A lysine set one helical turn from a glutamate and an isoleucine marks a site of mixed charged and nonpolar character on the target, a bacterial carboxymuconolactone decarboxylase-like domain-containing protein. The binder is a 119-residue nanobody (VHH). All structures and binding outcomes described here are computed predictions, not measurements.

Target sequence: MEDLEKRYKDICLKLWGEEQGAEIHEWIITNRPVSFQRKLMEVMVPIWEMDKVDMRTKILCCVAAFTALGRGEVEFFFKMAHVHKISKEEVEEILLLTGLESGFPNAEMAIEILEKVYAS

Starting nanobody: QVQLQESGGGLVQAGGSLRLSCAASGITGGYPDWAWYRQTPGKQRERIAIIFFNPTSEYVDSVKGRFTISRDDAKNTMYLQMNSLIPEDTAVYYCNLDIYDRGRANNFWGRGTQVTVSS

Predicted complex (target, then binder):
């Protein structure tokens, strides 16, 4: 329990950086049912700790997946990409490819979100 | 359908504080990003603070440490606490809301509220 909670915080900091990761972690533990958070941590933490695929590739895969589904949560992964120094141009290439293969309307929404995240 | 109404603007002496509010009606779903913009005559509208739905906040340097953006999701309301005001903060302040839902990005603007900081 305590070990898993510490690892969850550590993953949030690794994914979104020290400052923003702490804000996101605190928001999640304050605004989500504790029982759901425990189950999600039990699954999510071991997966994100895996290391056969580098972080850059994991982030870009999640960008593509959430873009194809048309989900606004892609914003979390653009924040990750920015923290991990993935260029806007590299992310744009992934969005274009995703739009080509899965439909451009969802990619157009994702591009608008990307612009806002990288403009700051 | 979505309508935004700003309140809380006015005249204040330098060094003073104001709290701006923006209430939204008609939100039916999606992932809202809220922002405050300001505009002085002859200049382009500038984004000065944003609070993302993931809920990180960002500020331009000129207001960082003096202004705080926040939101109350239960009331569909965003706030801007403005402290240590200076005459250069004089502008029309606009509420901005972007909602991302099912492959659509929808942008909404308030009508603006005047803030005047006297020396």

Numbering is sequential along each chain and follows no antibody scheme. Initially, binder Asp33, Asp98 and Tyr100 surround that lysine, target Lys116, while CDR2 extends across target Glu75, Phe76 and Lys79 toward Ile24 and Trp27. Each variant is made from, and compared with, the best design so far, called the parent sequence.

Y100D is predicted to be harmful to binding. Binder Tyr100, in CDR3, lies against target Met109 and Ile113 and hydrogen-bonds to Lys116; with aspartate, the complex cannot be modelled reliably. A short, charged side chain is probably a poor cover for this nonpolar patch, even with a lysine nearby.

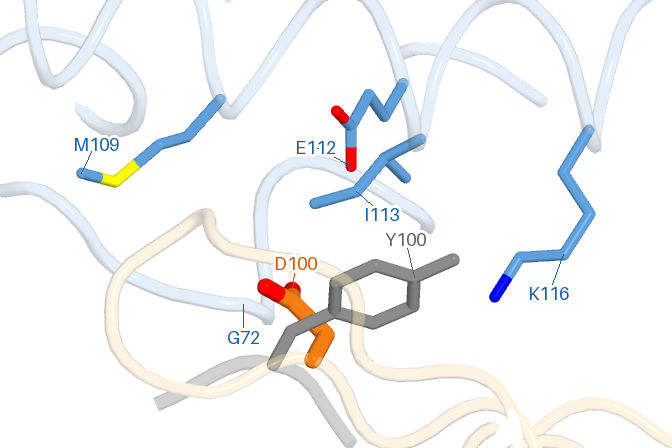
Y100D near target Met109, Ile113 and Lys116, with the old side chain in gray, the new one in orange and target residues in blue. In every panel, a dashed line is a polar contact in that particular model; only those that persist from model to model count as bonds in the text.

Consider P32Y+N54L: predicted affinity is raised relative to the parent sequence. Binder position 32, in CDR1, makes no persistent contact in either form. In CDR2, Asn54 hydrogen-bonds to target Glu75 and touches Phe76 and Lys79, whereas Leu54 settles among target Trp16, Ile24, Trp27 and Phe76. Binder Tyr31 moves its hydrogen bond from target Glu73 to Glu75 and gains packing on Glu75 and Phe76, while binder Glu58 loses its salt bridge to target Lys79. Burying leucine in a hydrophobic pocket plausibly explains the gain, although neither substitution is tested alone. Both are carried forward.

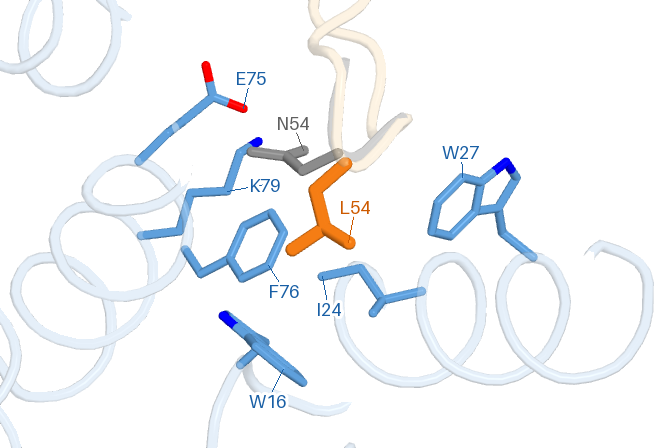
N54L with target Trp16, Ile24, Trp27 and Phe76.

The Y100M form is predicted to perform on a par with the parent sequence. Methionine keeps contact with target Ile113 but gives up Met109 and the hydrogen bond to Lys116. A backbone hydrogen bond between binder Arg102 and target Gly70 also disappears. Set beside aspartate, this suggests that nonpolar contact matters more here than the tyrosine hydroxyl. Tyr100 stays.

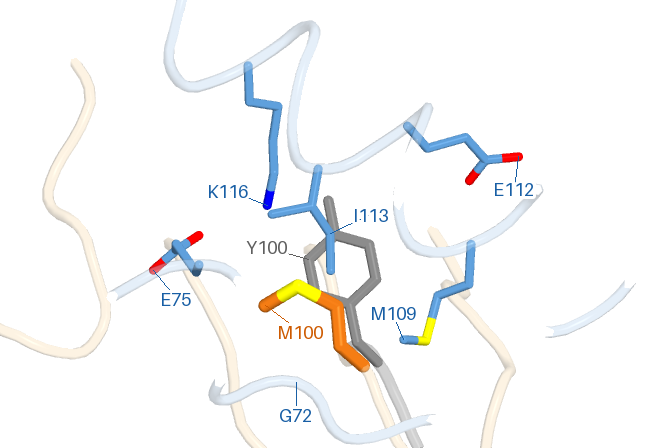
Y100M with target Met109, Ile113 and Lys116.

With P55K+G103L, the nanobody is predicted to be a far looser binder, and no dependable placement emerges. In the parent sequence, Pro55 of CDR2 rests on target Trp27, and Gly103 of CDR3 grazes target Gly70, Pro105, Asn106 and Met109. Lysine may spoil the contact between rings, or leucine may crowd the loop; the effects cannot be separated.

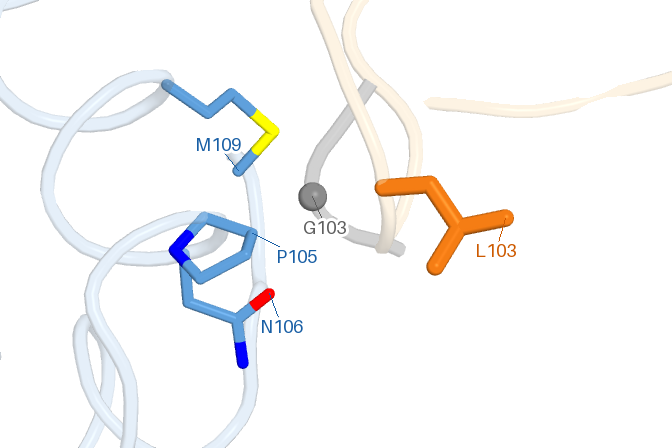
G103L, laid onto the earlier design's pose, with target Pro105, Asn106 and Met109.

Modelled binding with P55L+T56E worsens sharply. Binder Thr56 normally hydrogen-bonds to target Gln20 and Lys79 and lies against Gln20 and Ile24, but the variant's binding geometry is uncertain. Glutamate, despite a charge complementary to the lysine, may be too long for this spot, and removing binder Pro55 may loosen the CDR2 turn.

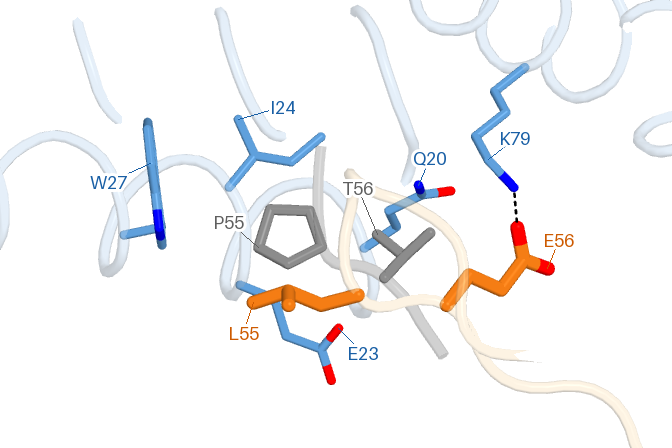
P55L+T56E with target Gln20, Ile24, Trp27 and Lys79.

I50L+N107H versus the parent sequence gives the predicted advantage to the variant. In CDR2, Leu50 presses against target Lys116, which Ile50 only brushes. In CDR3, His107 hydrogen-bonds to target Glu112, where Asn107 has no steady partner. Binder Tyr100 also gains packing and a hydrogen bond with that glutamate. Together these contacts appear to outweigh the new proximity of binder Asp98 to the like-charged target Glu112. Both substitutions enter the parent sequence.

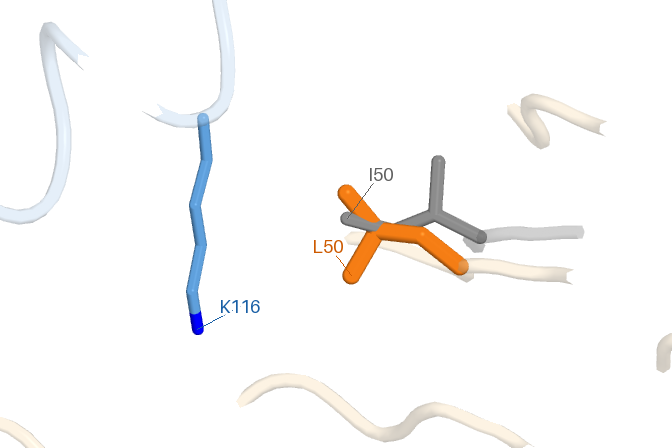
I50L with target Lys116.

L54N+R102Y is computed to be detrimental to binding. Restoring asparagine at binder position 54 forfeits target Trp16, Ile24 and Trp27, leaving Phe76 and Lys79. In CDR3, Tyr102 keeps the backbone bond to target Gly70 and adds a hydrogen bond to Arg71, but binder Tyr100 disengages from target Glu112. The added polar contact apparently cannot make up for these losses.

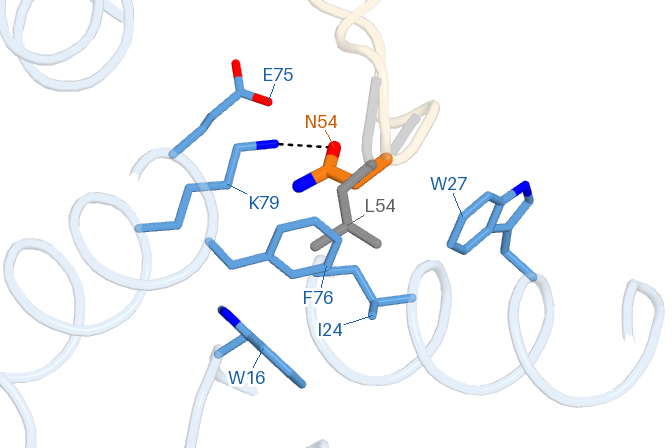
L54N with target Trp16, Ile24, Trp27, Phe76 and Lys79.

Consider G103N, which lowers the expected affinity. Binder Asn103 lies against target Pro105 and Asn106 and hydrogen-bonds to the latter, and binder Glu58 gains contact with target Ser120. However, binder Arg102 loses its backbone bond to target Gly70. Glycine may permit a close approach of the loop that is worth more than added side-chain contacts.

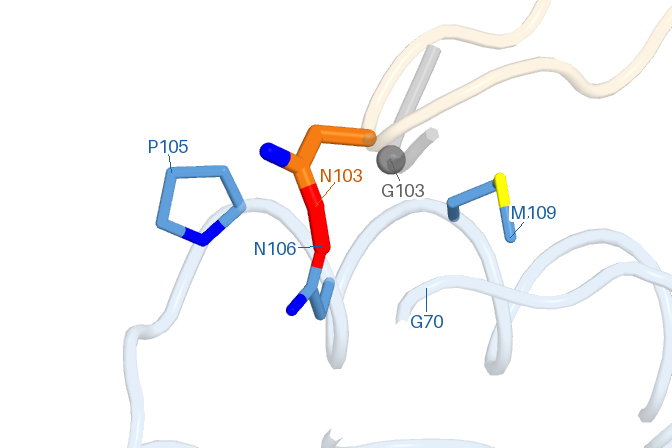
G103N with target Gly70, Pro105, Asn106 and Met109.

The G103F form performs worse than the parent sequence in the prediction. Binder Phe103 also reaches target Pro105 and Asn106, bonding to the latter through its backbone, and binder Arg102 gains packing on target Gly70. Meanwhile, binder Asp98 and Tyr100 lose their proximity to target Glu112. Since polar and aromatic replacements both fall short, the difficulty is probably added bulk or lost backbone freedom.

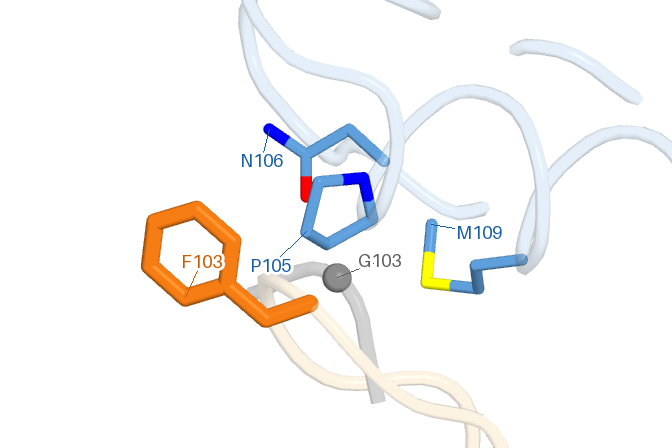
G103F with target Pro105, Asn106 and Met109.

L50I+L54F yields a nanobody expected to bind more loosely. Binder Ile50 again makes only glancing contact with target Lys116. Binder Phe54 retains target Trp16, Ile24 and Phe76 and reaches Ile28, but loses Trp27 and the backbone hydrogen bond that leucine makes to target Lys79. Binder Tyr100 also lets go of target Glu112. A flat ring may suit the pocket less well than leucine, though the reversion at position 50 could equally be responsible.

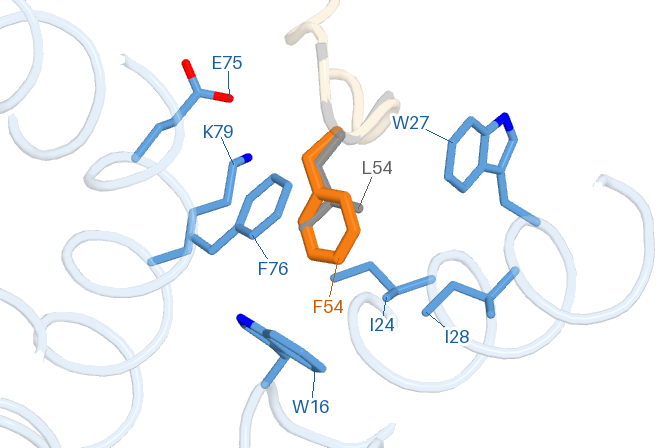
L54F with target Trp16, Ile24, Trp27, Ile28 and Phe76.

Predicted binding with P55R+G103L deteriorates greatly, leaving no trustworthy model of the contacts. Arginine replaces the compact proline facing target Trp27, and leucine adds bulk near target Pro105 and Asn106. The result echoes P55K+G103L, but because both contain G103L, neither isolates the cost of a positive charge at binder position 55.

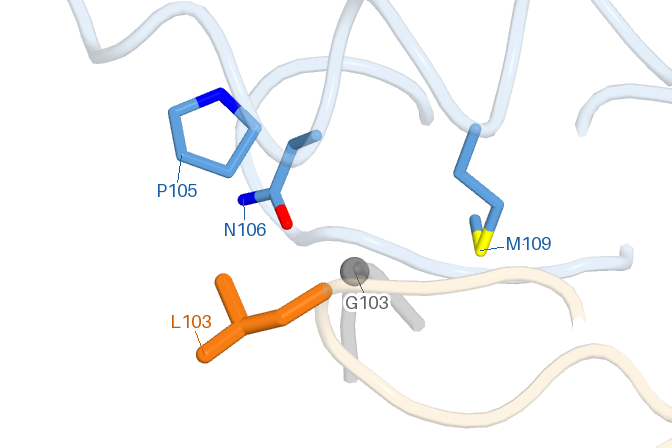
G103L with target Pro105, Asn106 and Met109.

Between Y31K+Y100F and the parent sequence, the computed advantage lies with the parent. In CDR1, Lys31 still touches target Gly72 and Glu73 but loses tyrosine's packing and hydrogen bond with Glu75, and forms no salt bridge with either glutamate. Binder Phe100 keeps target Met109 and Ile113 but, lacking the hydroxyl, no longer bonds to Glu112 or Lys116. Lost hydrogen bonding at either position could contribute.

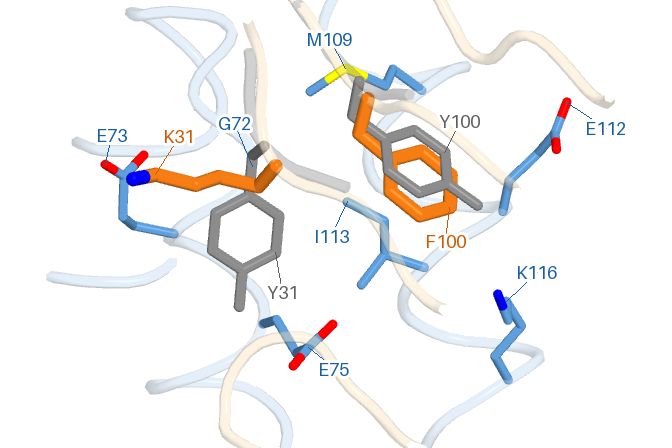
Y31K+Y100F with target Glu73, Glu75, Met109, Glu112 and Lys116.

For binding to the target, L54W+D101Y is predicted to be harmful. Binder Trp54 contacts target Trp27, Ile28 and Phe76 but loses Trp16, Ile24 and the backbone bond to Lys79, suggesting that the indole is too large to sit as leucine does. In CDR3, position 101 only skims target Gly70 and Met109 in either form. Binder Glu58 gains a hydrogen bond to target Ser120, while binder Tyr100 loses packing on target Glu112 and binder Arg102 loses its bond to target Gly70.

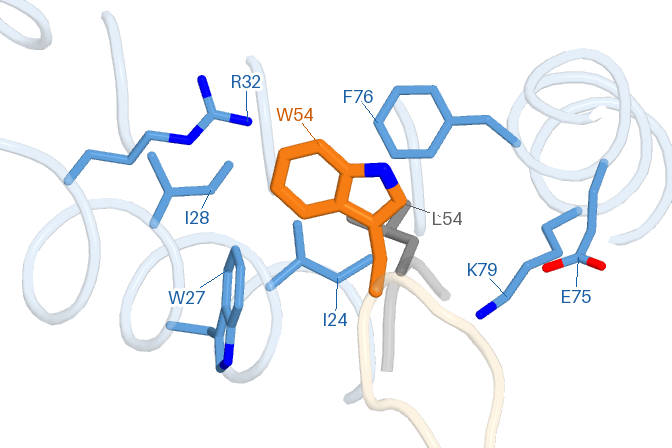
L54W with target Ile24, Trp27, Ile28 and Phe76.

Consider Y31H: relative to the parent sequence, modelled affinity rises. Binder His31 preserves the hydrogen bond to target Glu75, adds hydrogen bonds to the backbone of Gly72 and Glu73, and extends its packing to Phe76. The backbone of binder Phe53 also gains a bond to target Glu75. The smaller ring, whose nitrogens can donate or accept hydrogen bonds, seems better matched to this polar start of a helix. His31 is carried forward.

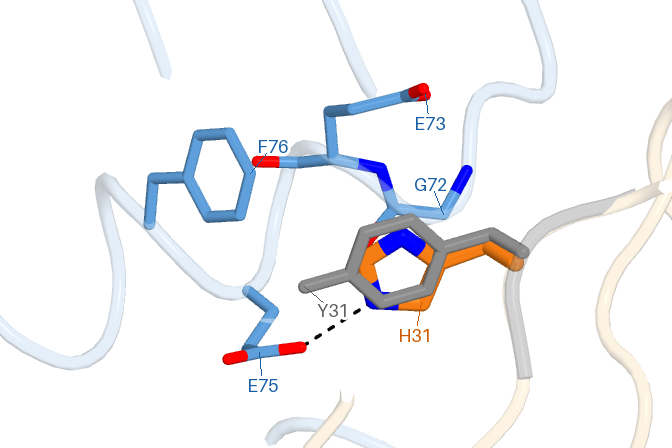
Y31H with target Gly72, Glu73, Glu75 and Phe76.

The F53Q form is expected to perform worse than the parent sequence. In CDR2, Gln53 loses the backbone bond to target Glu75 and only grazes that residue and Trp27. Binder His31 loses its bond to the backbone of target Glu73, and binder Asp33 its packing on target Lys116. Because Phe53 now engages the target through its backbone, its ring may serve to brace the neighbouring loops.

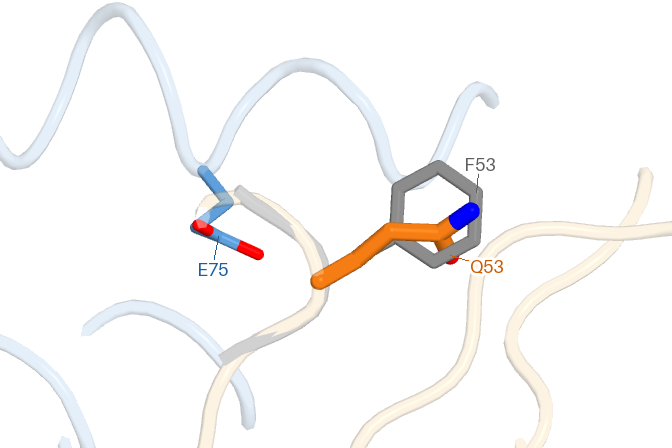
F53Q with target Glu75.

With G103Q+R104S, the resulting nanobody is a looser binder in the model. Binder Gly103, which now forms its own backbone hydrogen bond with target Gly70, gives way to a glutamine that touches target Pro105 and bonds through its backbone to Asn106. Binder position 104 remains at the fringe of target Met109. This fits a preference for glycine at 103, although R104S may contribute.

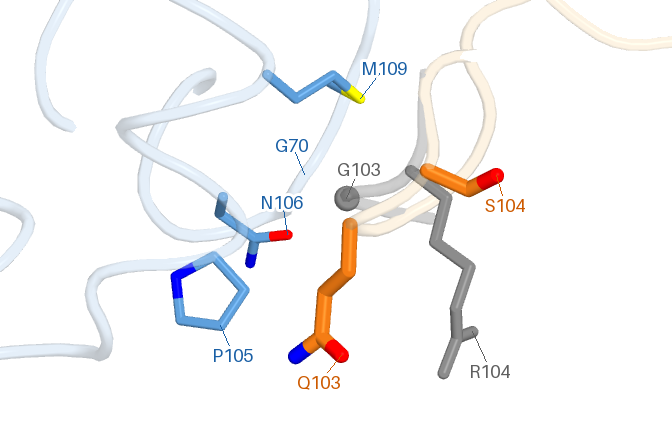
G103Q+R104S with target Gly70, Pro105, Asn106 and Met109.

Computed binding with D98F worsens severely, and the nanobody can no longer be placed with confidence. This CDR3 substitution removes a possible repulsion from target Glu112, but also the salt bridge to Lys116. The charge pair seems to be worth more than the repulsion costs, and a bulky ring may itself fit poorly between charged residues.

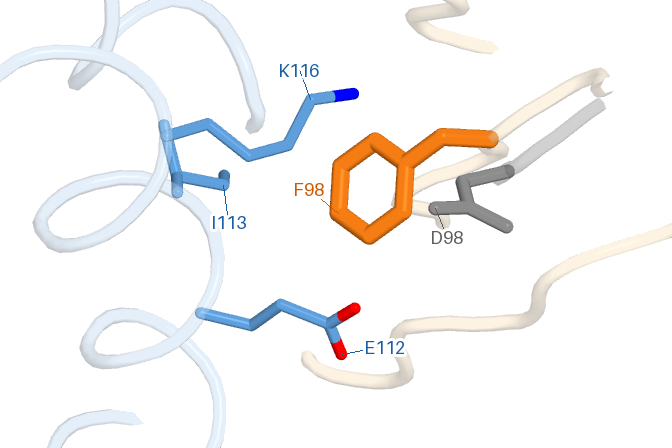
D98F with target Glu112, Ile113 and Lys116.

F52E+E58S versus the parent sequence gives a large predicted advantage to the parent, and the variant's bound arrangement is unresolved. In CDR2, Phe52 lies among target Glu75, Lys79, Lys116 and Val117, and Glu58 hydrogen-bonds to target Ser120. Glutamate at 52 would trade broad packing for a negative charge beside target Glu75, while serine at 58 may be too short to keep its partner.

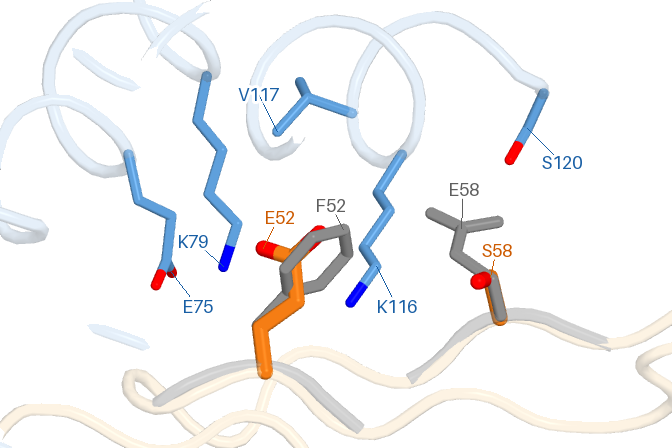
F52E+E58S, laid onto the earlier design's pose, with target Glu75, Lys79, Lys116, Val117 and Ser120.

F52I+Y100L is predicted to be very harmful, with no reliable complex to inspect. Both binder positions stay hydrophobic but lose the aromatic rings flanking target Lys116, and leucine cannot hydrogen-bond through its side chain to target Glu112 or Lys116. The tolerance of methionine at 100 casts suspicion on F52I, but that comparison involves an earlier parent sequence and an unbranched side chain, so the cause remains open.

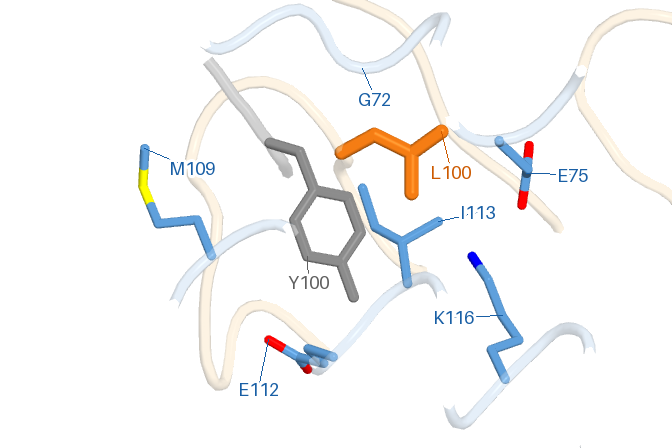
Y100L with target Met109, Glu112, Ile113 and Lys116.

The best design overall carries Y31H+P32Y+I50L+N54L+N107H. It is predicted to bind far better than the starting nanobody, and its modelled interface is moderately confident.

Final nanobody: QVQLQESGGGLVQAGGSLRLSCAASGITGGHYDWAWYRQTPGKQRERIALIFFLPTSEYVDSVKGRFTISRDDAKNTMYLQMNSLIPEDTAVYYCNLDIYDRGRANHFWGRGTQVTVSS

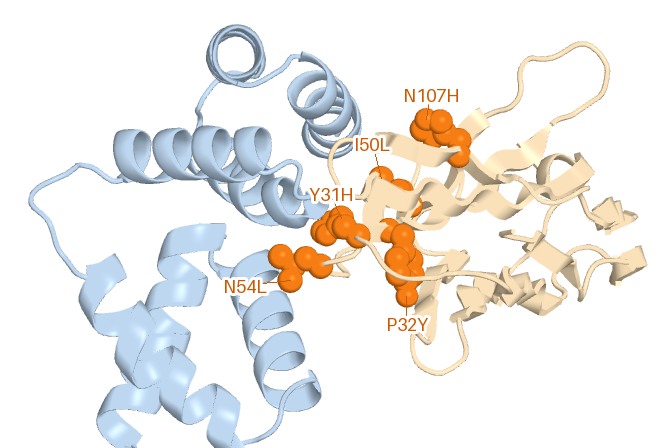
The whole final complex, with the target in pale blue, the binder in pale orange and side chains that differ from the start as orange spheres.

The predictions favor a binder that surrounds target Lys116 with both charge and packing: carboxylates at binder positions 33 and 98, leucine at 50 and an aromatic ring at 52. Binder position 100 needs enough nonpolar surface to reach target Ile113; tyrosine also covers target Met109 and, with binder His107, hydrogen-bonds to target Glu112. Across the site, the favored designs put a medium-sized aliphatic residue, Leu54, into the pocket of target Trp16, Ile24, Trp27 and Phe76, flanked by binder Phe53, Pro55 and Thr56. A compact hydrogen-bonding ring, binder His31, suits target Gly72, Glu73 and Glu75, and is the only gain traced to a single substitution.

Single substitutions argue against adding a sizeable side chain at binder Gly103, placing aspartate at 100, exchanging Asp98 for a hydrophobic ring, or replacing Phe53 with a flexible polar residue. Paired substitutions argue, less directly, against polar or aromatic residues at 54, lysine at 31, and replacement of Phe52 or Pro55. New side-chain contacts appear most useful when they leave the existing packing and backbone hydrogen bonds intact.